The starting design was a helical minibinder of 93 residues directed against actin-related protein 2/3 complex subunit 5 from Neocallimastigaceae.

Target sequence: MSANRKLNVDIDEDFEEEVEADVGVDNLAKYNSLCDDVKSNILKGDLSSAIKRAVSEAFISKKAPQDIRERCISTVIEAMCAVKTLEIPTIVKQLTNDELDILMKFVYVGMASPEVYNSSILITWHEKIVNVAGLGCIVRVLTDRNTV

Starting design: MKKLNKKERKEHEKIKNELIDIVGDVMAMKSEEDRKIIKKKLDKTIEKAKKAKFYANFFVIYTLIKELEGKEEAEKFKKFVEEFMVANGYPAN

Backbone model:
Amino acid sequence: MSANRKLNVDIDEDFEEEVEADVGVDNLAKYNSLCDDVKSNILKGDLSSAIKRAVSEAFISKKAPQDIRERCISTVIEAMCAVKTLEIPTIVKQLTNDELDILMKFVYVGMASPEVYNSSILITWHEKIVNVAGLGCIVRVLTDRNTV
Amino acid sequence: MKKLNKKERKEHEKIKNELIDIVGDVMAMKSEEDRKIIKKKLDKTIEKAKKAKFYANFFVIYTLIKELEGKEEAEKFKKFVEEFMVANGYPAN
Repeated sequence: MSANRKLNVDIDEDFEEEVEADVGVDNLAKYNSLCDDVKSNILKGDLSSAIKRAVSEAFISKKAPQDIRERCISTVIEAMCAVKTLEIPTIVKQLTNDELDILMKFVYVGMASPEVYNSSILITWHEKIVNVAGLGCIVRVLTDRNTV
Repeated sequence: MKKLNKKERKEHEKIKNELIDIVGDVMAMKSEEDRKIIKKKLDKTIEKAKKAKFYANFFVIYTLIKELEGKEEAEKFKKFVEEFMVANGYPAN
């Protein structure tokens, strides 16, 4: 998370280590479960289900260890980049607005690392999400301090 | 990616906030006069983004140009950014 990460106020969340540890452990288990399910669907060749699983739950505490966050996030973005361009609108139309907001967060995370992820595919995802969810999705995602 | 100093981060955040405001303006747009005013505002913000090399949100700029000017103009901007990305060592894929 190289871009703009200090998500919340300077109130030092890191000084409340007890809260961090408890929240981190809860979110770590949810994060691992999500990542395992996404990987399982990718291995079955079912990219649509992988993406639907990835956006089905509110996401990941920033307190989760960076390697684990990056690995799960990269798995999801790789699945998105593997979807055939023609299928992107079909998947997007199946998602709720809340799910589309989560999916857009993955798009912006992937866009922040253009040396790793194909920006052209992510631009297509961005365009198709906006076509369904509207411009308000952009506002909600860019103003939301919680990220994926 | 490239690390930003404090001054650069403030400028990038300012540009992001201007873009968010412009999205809201487009959502509320009701007339050709609104479109012209919003376009002038966007053009100014685009020049700031180019000068600051702030392309992390170029998806937002692409979308705004598409809404205000149409797809042909948005594709010109997309091509510019793709060329800039390649010139700075990012994959074009």

All structures and binding outcomes described here were computed, and none was measured.

The binder sat on a largely helical, nonpolar patch of the target. On binder helix 3, F58, F59, V60 and T63 covered a surface that included target Y108, M111, I123, H126 and I138, while K66 formed a salt bridge with target E127. Helix 1 laid I20, V23, V26 and M27 along the target stretch from L135 to T143. Helix 4 and the following loop reached target I123, P114 and E115. Each candidate carried one swap in the template, the best design up to that point.

The F59V variant was predicted to gain affinity for the target. On helix 3, the phenylalanine had touched target V107, M111, L122, I123 and H126. Valine gave up V107 and L122 but reached Y108, and binder Y55 and A56 newly met target P114 and A112, respectively. The smaller side chain may have let the helix settle more closely. This candidate became the template.

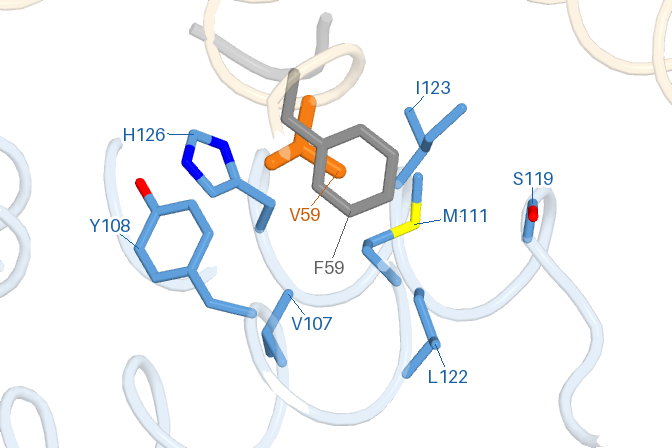
F59V, with the old side chain in gray, the new one in orange, and target residues including Y108, M111, I123 and H126 in blue. Here and below, any dashes link polar atoms that lie close in one sampled model; the text counts only contacts that most of the models share.

After V23S, the binder was expected to hold the target more loosely than the template did. The helix 1 valine had rested against target I138 and V139, which serine only grazed. A small polar group probably covered these nonpolar side chains poorly, and new contacts elsewhere, including binder T63 with target V130, did not compensate. V23 was retained.

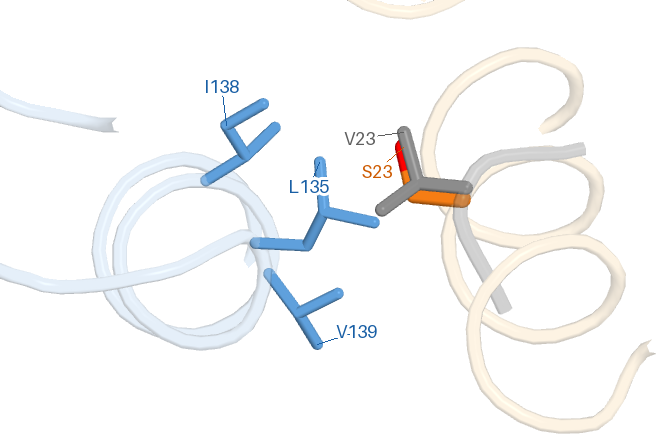
V23S beside target L135, I138 and V139.

For K66N, the modelled result was about level with the template. The helix 3 lysine had made a salt bridge with target E127 and a hydrogen bond to N131, whereas the shorter, neutral asparagine scarcely reached E127. Those polar links apparently contributed little net binding, perhaps because water competed for them. The swap was not kept.

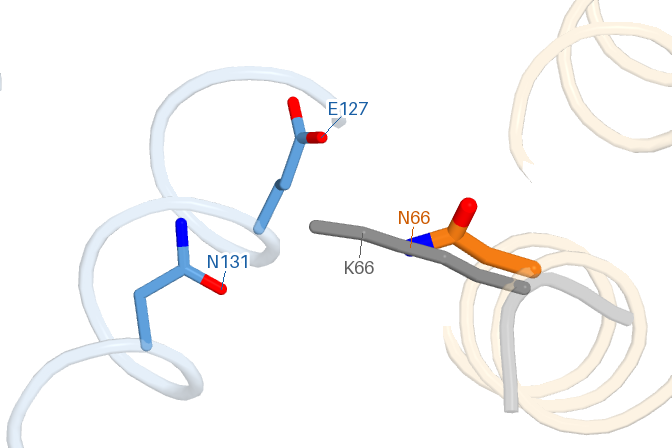
K66N near target E127 and N131.

Relative to the template, Y90L gave a roughly equivalent binder in the prediction. In the binder's terminal loop, leucine lay against target P114 and E115 just as tyrosine had, although binder E82 lost contact with target S120. The ring and hydroxyl seemed dispensable here, and the template stood.

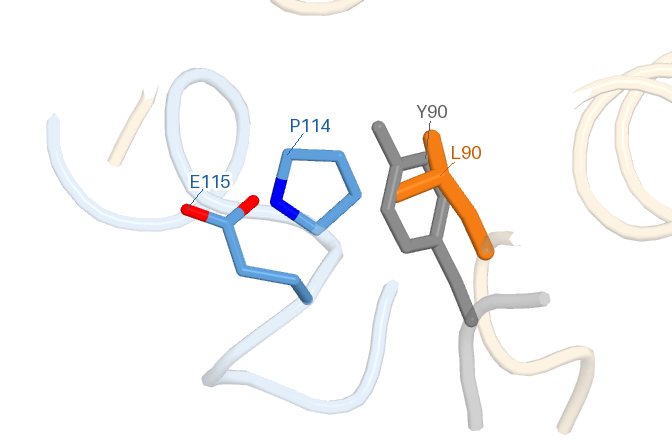
Y90L alongside target P114 and E115.

For A56M, the predicted outcome was a gain of affinity. Alanine on helix 3 had touched target A112, while methionine extended to Y108 and M111. Its long, flexible, nonpolar side chain plausibly fitted that aromatic and sulfur-containing surface better than a methyl group could. Elsewhere, binder V26 met target L135, and binder V81 left target I123. The template became F59V+A56M.

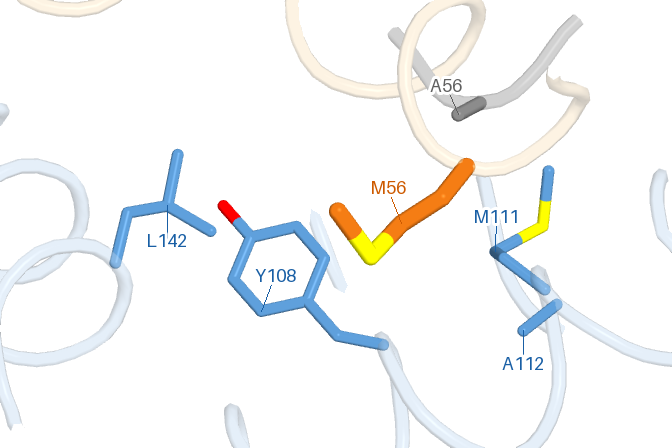
A56M with target Y108, M111, A112 and L142.

The E82S variant was predicted to keep about the affinity of the template. The helix 4 glutamate had hydrogen-bonded to target S120, and serine made no lasting contact with the target. That bond therefore appeared to be worth little. The swap was set aside.

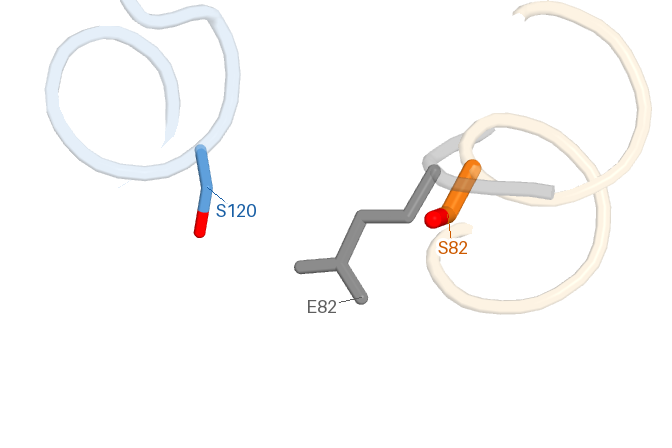
E82S and target S120.

After N57M, the binder was computed to grip the target more tightly than the template did. Asparagine at this helix 3 position had no stable partner on the target, but methionine reached L142. Binder V59 also gained a backbone hydrogen bond to target H126, and binder V81 returned to target I123. In exchange, binder K16 drew away from target L142 and binder M56 from target M111. Nonpolar cover for L142 was a likely source of the gain, though the surrounding shifts may have contributed. N57M joined the template.

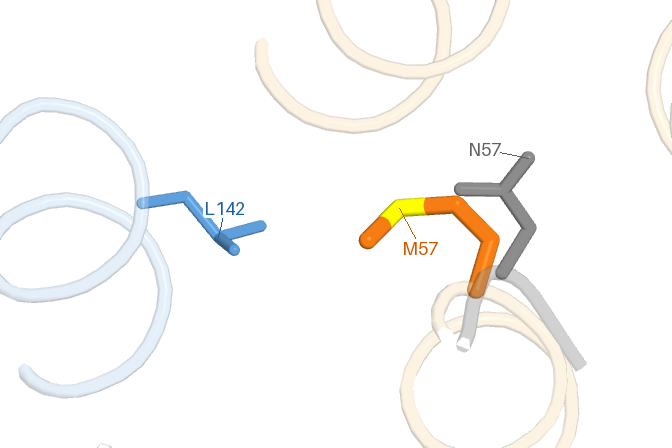
N57M next to target L142.

With E67Y, modelled binding showed essentially no change from the template. The helix 3 glutamate had leaned on target L135. Tyrosine kept that contact and added target V130, while binder V23 reached target I138. The contacts did not explain why the extra coverage brought no benefit, and E67 stayed.

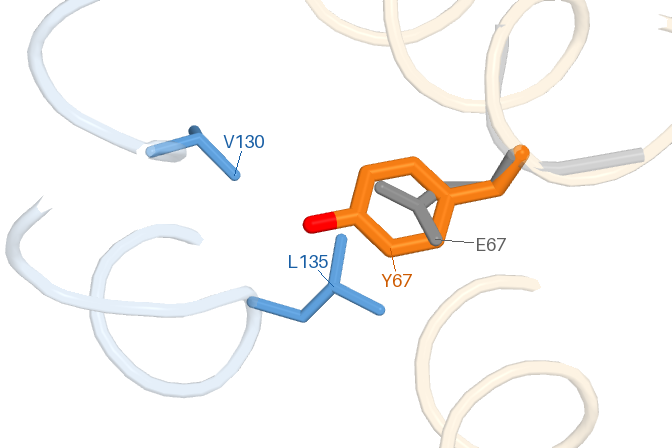
E67Y beside target V130 and L135.

Compared with the template, K66Y made a binder of similar predicted strength. Tyrosine still lay against target E127 but lost the salt bridge and the hydrogen bond to target N131, while binder Y62 gained a hydrogen bond to E127. Together with K66N, this suggested that position 66 did not need a positive charge. The template was unchanged.

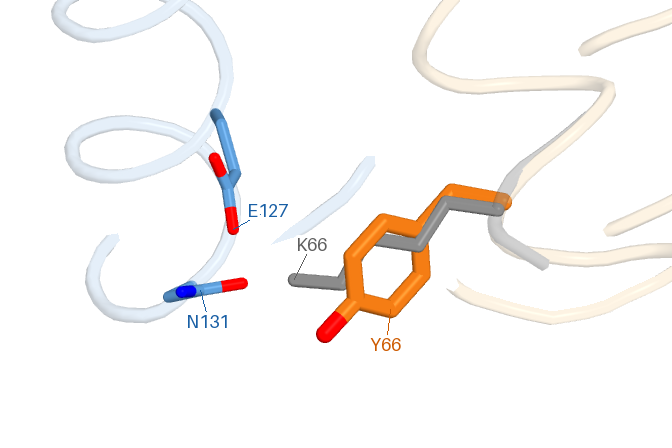
K66Y near target E127 and N131.

The prediction for T63V was no appreciable change in affinity. Threonine on helix 3 had hydrogen-bonded to target H126 and touched V130 and I138. Valine, similar in shape but lacking the hydroxyl, contacted H126 and V130, and helix 1 both gained and lost contacts. A small branched side chain seemed sufficient with or without the hydrogen bond. T63 was kept.

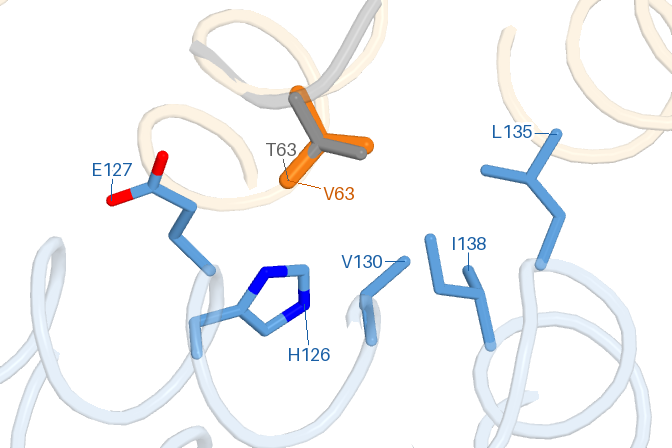
T63V among target H126, E127, V130, L135 and I138.

The Y55F variant was expected to retain roughly the template's affinity. Either ring at this helix 3 position rested on target P114, a common pairing of an aromatic side chain with proline. The tyrosine hydroxyl apparently added little, and the swap was not carried forward.

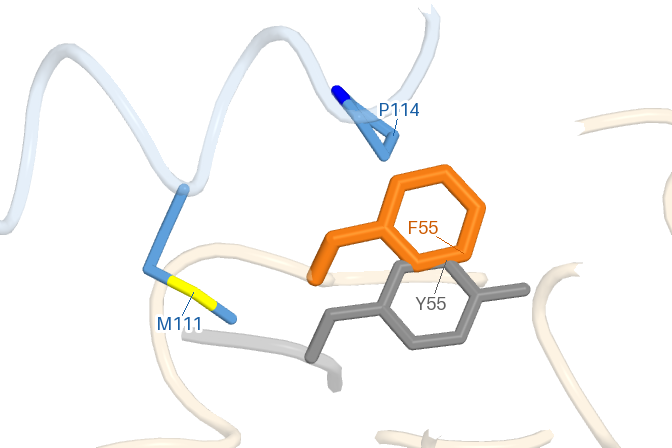
Y55F with target M111 and P114.

After A92T, the modelled binder held the target about as tightly as the template did. Both residues in the terminal loop bonded to target N118 through the backbone, an interaction that need not depend on the side chain. Binder I20, V26 and M27 lost contacts with target T143, L135 and G136, respectively, at no evident cost. A92 remained.

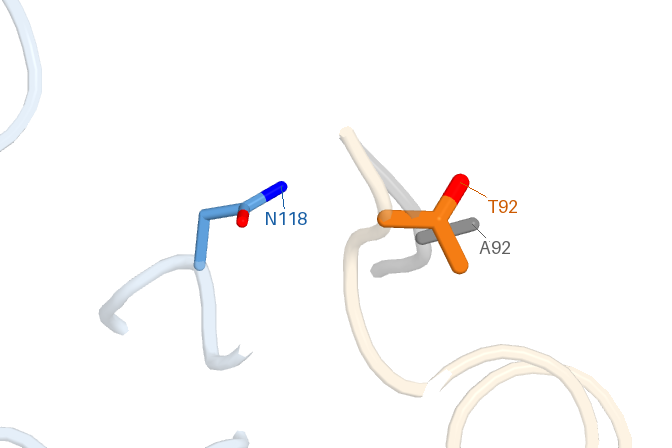
A92T beside target N118.

For P91Y, the computed result was on a par with the template. The loop proline had touched target E115. Tyrosine instead lay against target N118 and hydrogen-bonded to S119, including its backbone, while binder I20 lost target T143. The new bonds may only have offset the lost contacts and displaced water. The swap was not adopted.

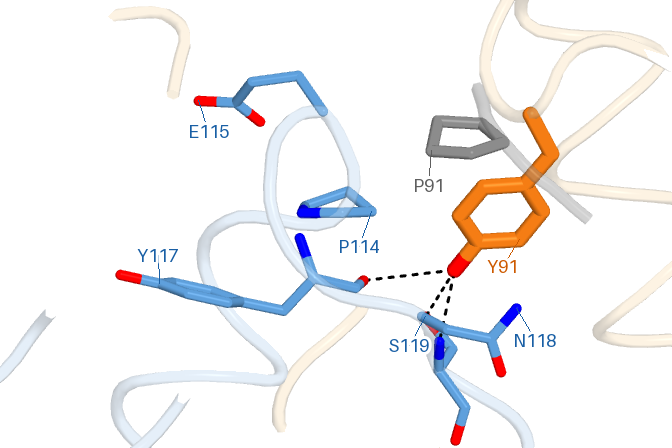
P91Y with target P114, E115, Y117, N118 and S119.

Relative to the template, E67V was predicted to give a comparable binder. Valine lost the glutamate's contact with target L135 and found no steady replacement. Binder V26 also left L135, and binder M85 left target S119. Since neither adding contact with tyrosine nor removing it with valine mattered, position 67 appeared peripheral. The template stood.

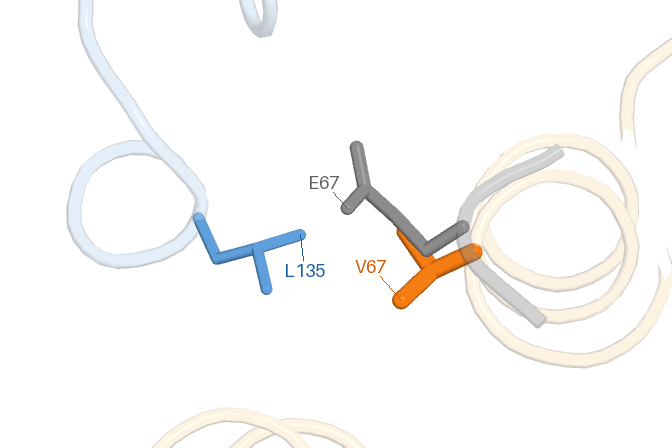
E67V and target L135.

For K16R, the predicted outcome was much the same affinity. The helix 1 lysine had only brushed target L142, whereas arginine lay against it and donated a hydrogen bond to its backbone. The cost of ordering a long, charged side chain may have cancelled any benefit. K16 was retained.

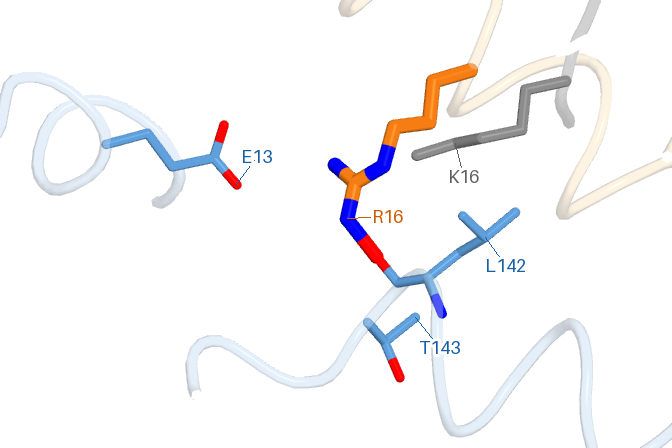
K16R with target E13, L142 and T143.

The E82D variant was computed to bind about as well as the template. The shorter aspartate kept the charge but lost the hydrogen bond to target S120 and hardly reached that residue, and binder M85 parted from target S119. As with E82S, the link to S120 seemed expendable. The swap was not kept.

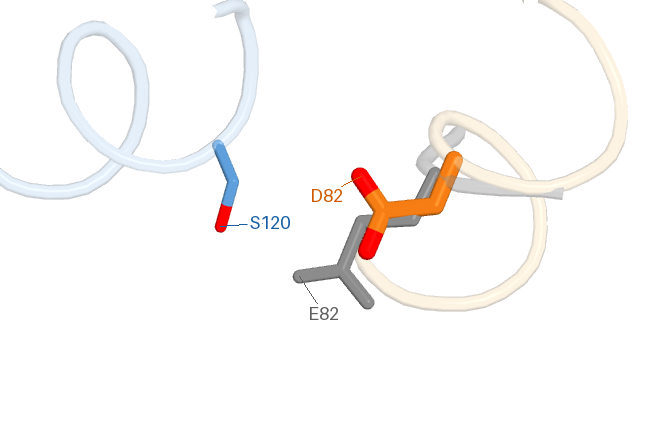
E82D near target S120.

The best design overall was F59V+A56M+N57M. It ranked far above the starting design in predicted binding, and its interface was modelled with confidence.

Final design: MKKLNKKERKEHEKIKNELIDIVGDVMAMKSEEDRKIIKKKLDKTIEKAKKAKFYMMFVVIYTLIKELEGKEEAEKFKKFVEEFMVANGYPAN

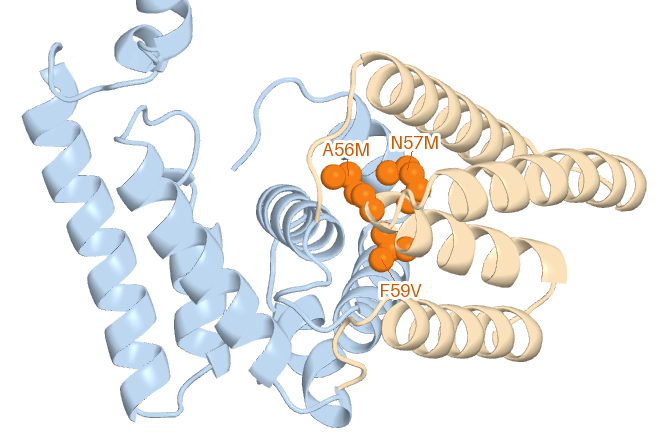
The final complex, with the target in pale blue, the binder in pale orange, and the side chains of F59V+A56M+N57M as orange spheres.

Against this target, the predictions favored well-sized nonpolar side chains on binder helix 3. Position 59, facing target Y108, M111, I123 and H126, did better with compact valine than with phenylalanine. Positions 56 and 57 did better with the reach of methionine, toward target Y108 and L142, respectively. On helix 1, position 23 favored nonpolar valine against target V139. Binder I20, V26, M27 and V60 completed the nonpolar face, although they were not varied.

The swaps tried at binder positions 16, 55, 63, 66, 67, 82 and 90 to 92 made little predicted difference, even when they added hydrogen bonds or removed a salt bridge. The predictions thus favored fitting the target's nonpolar patch over elaborating polar contacts around it. They argued against a bulky ring at binder position 59, a very short side chain at 56, and small polar residues at 23 or 57.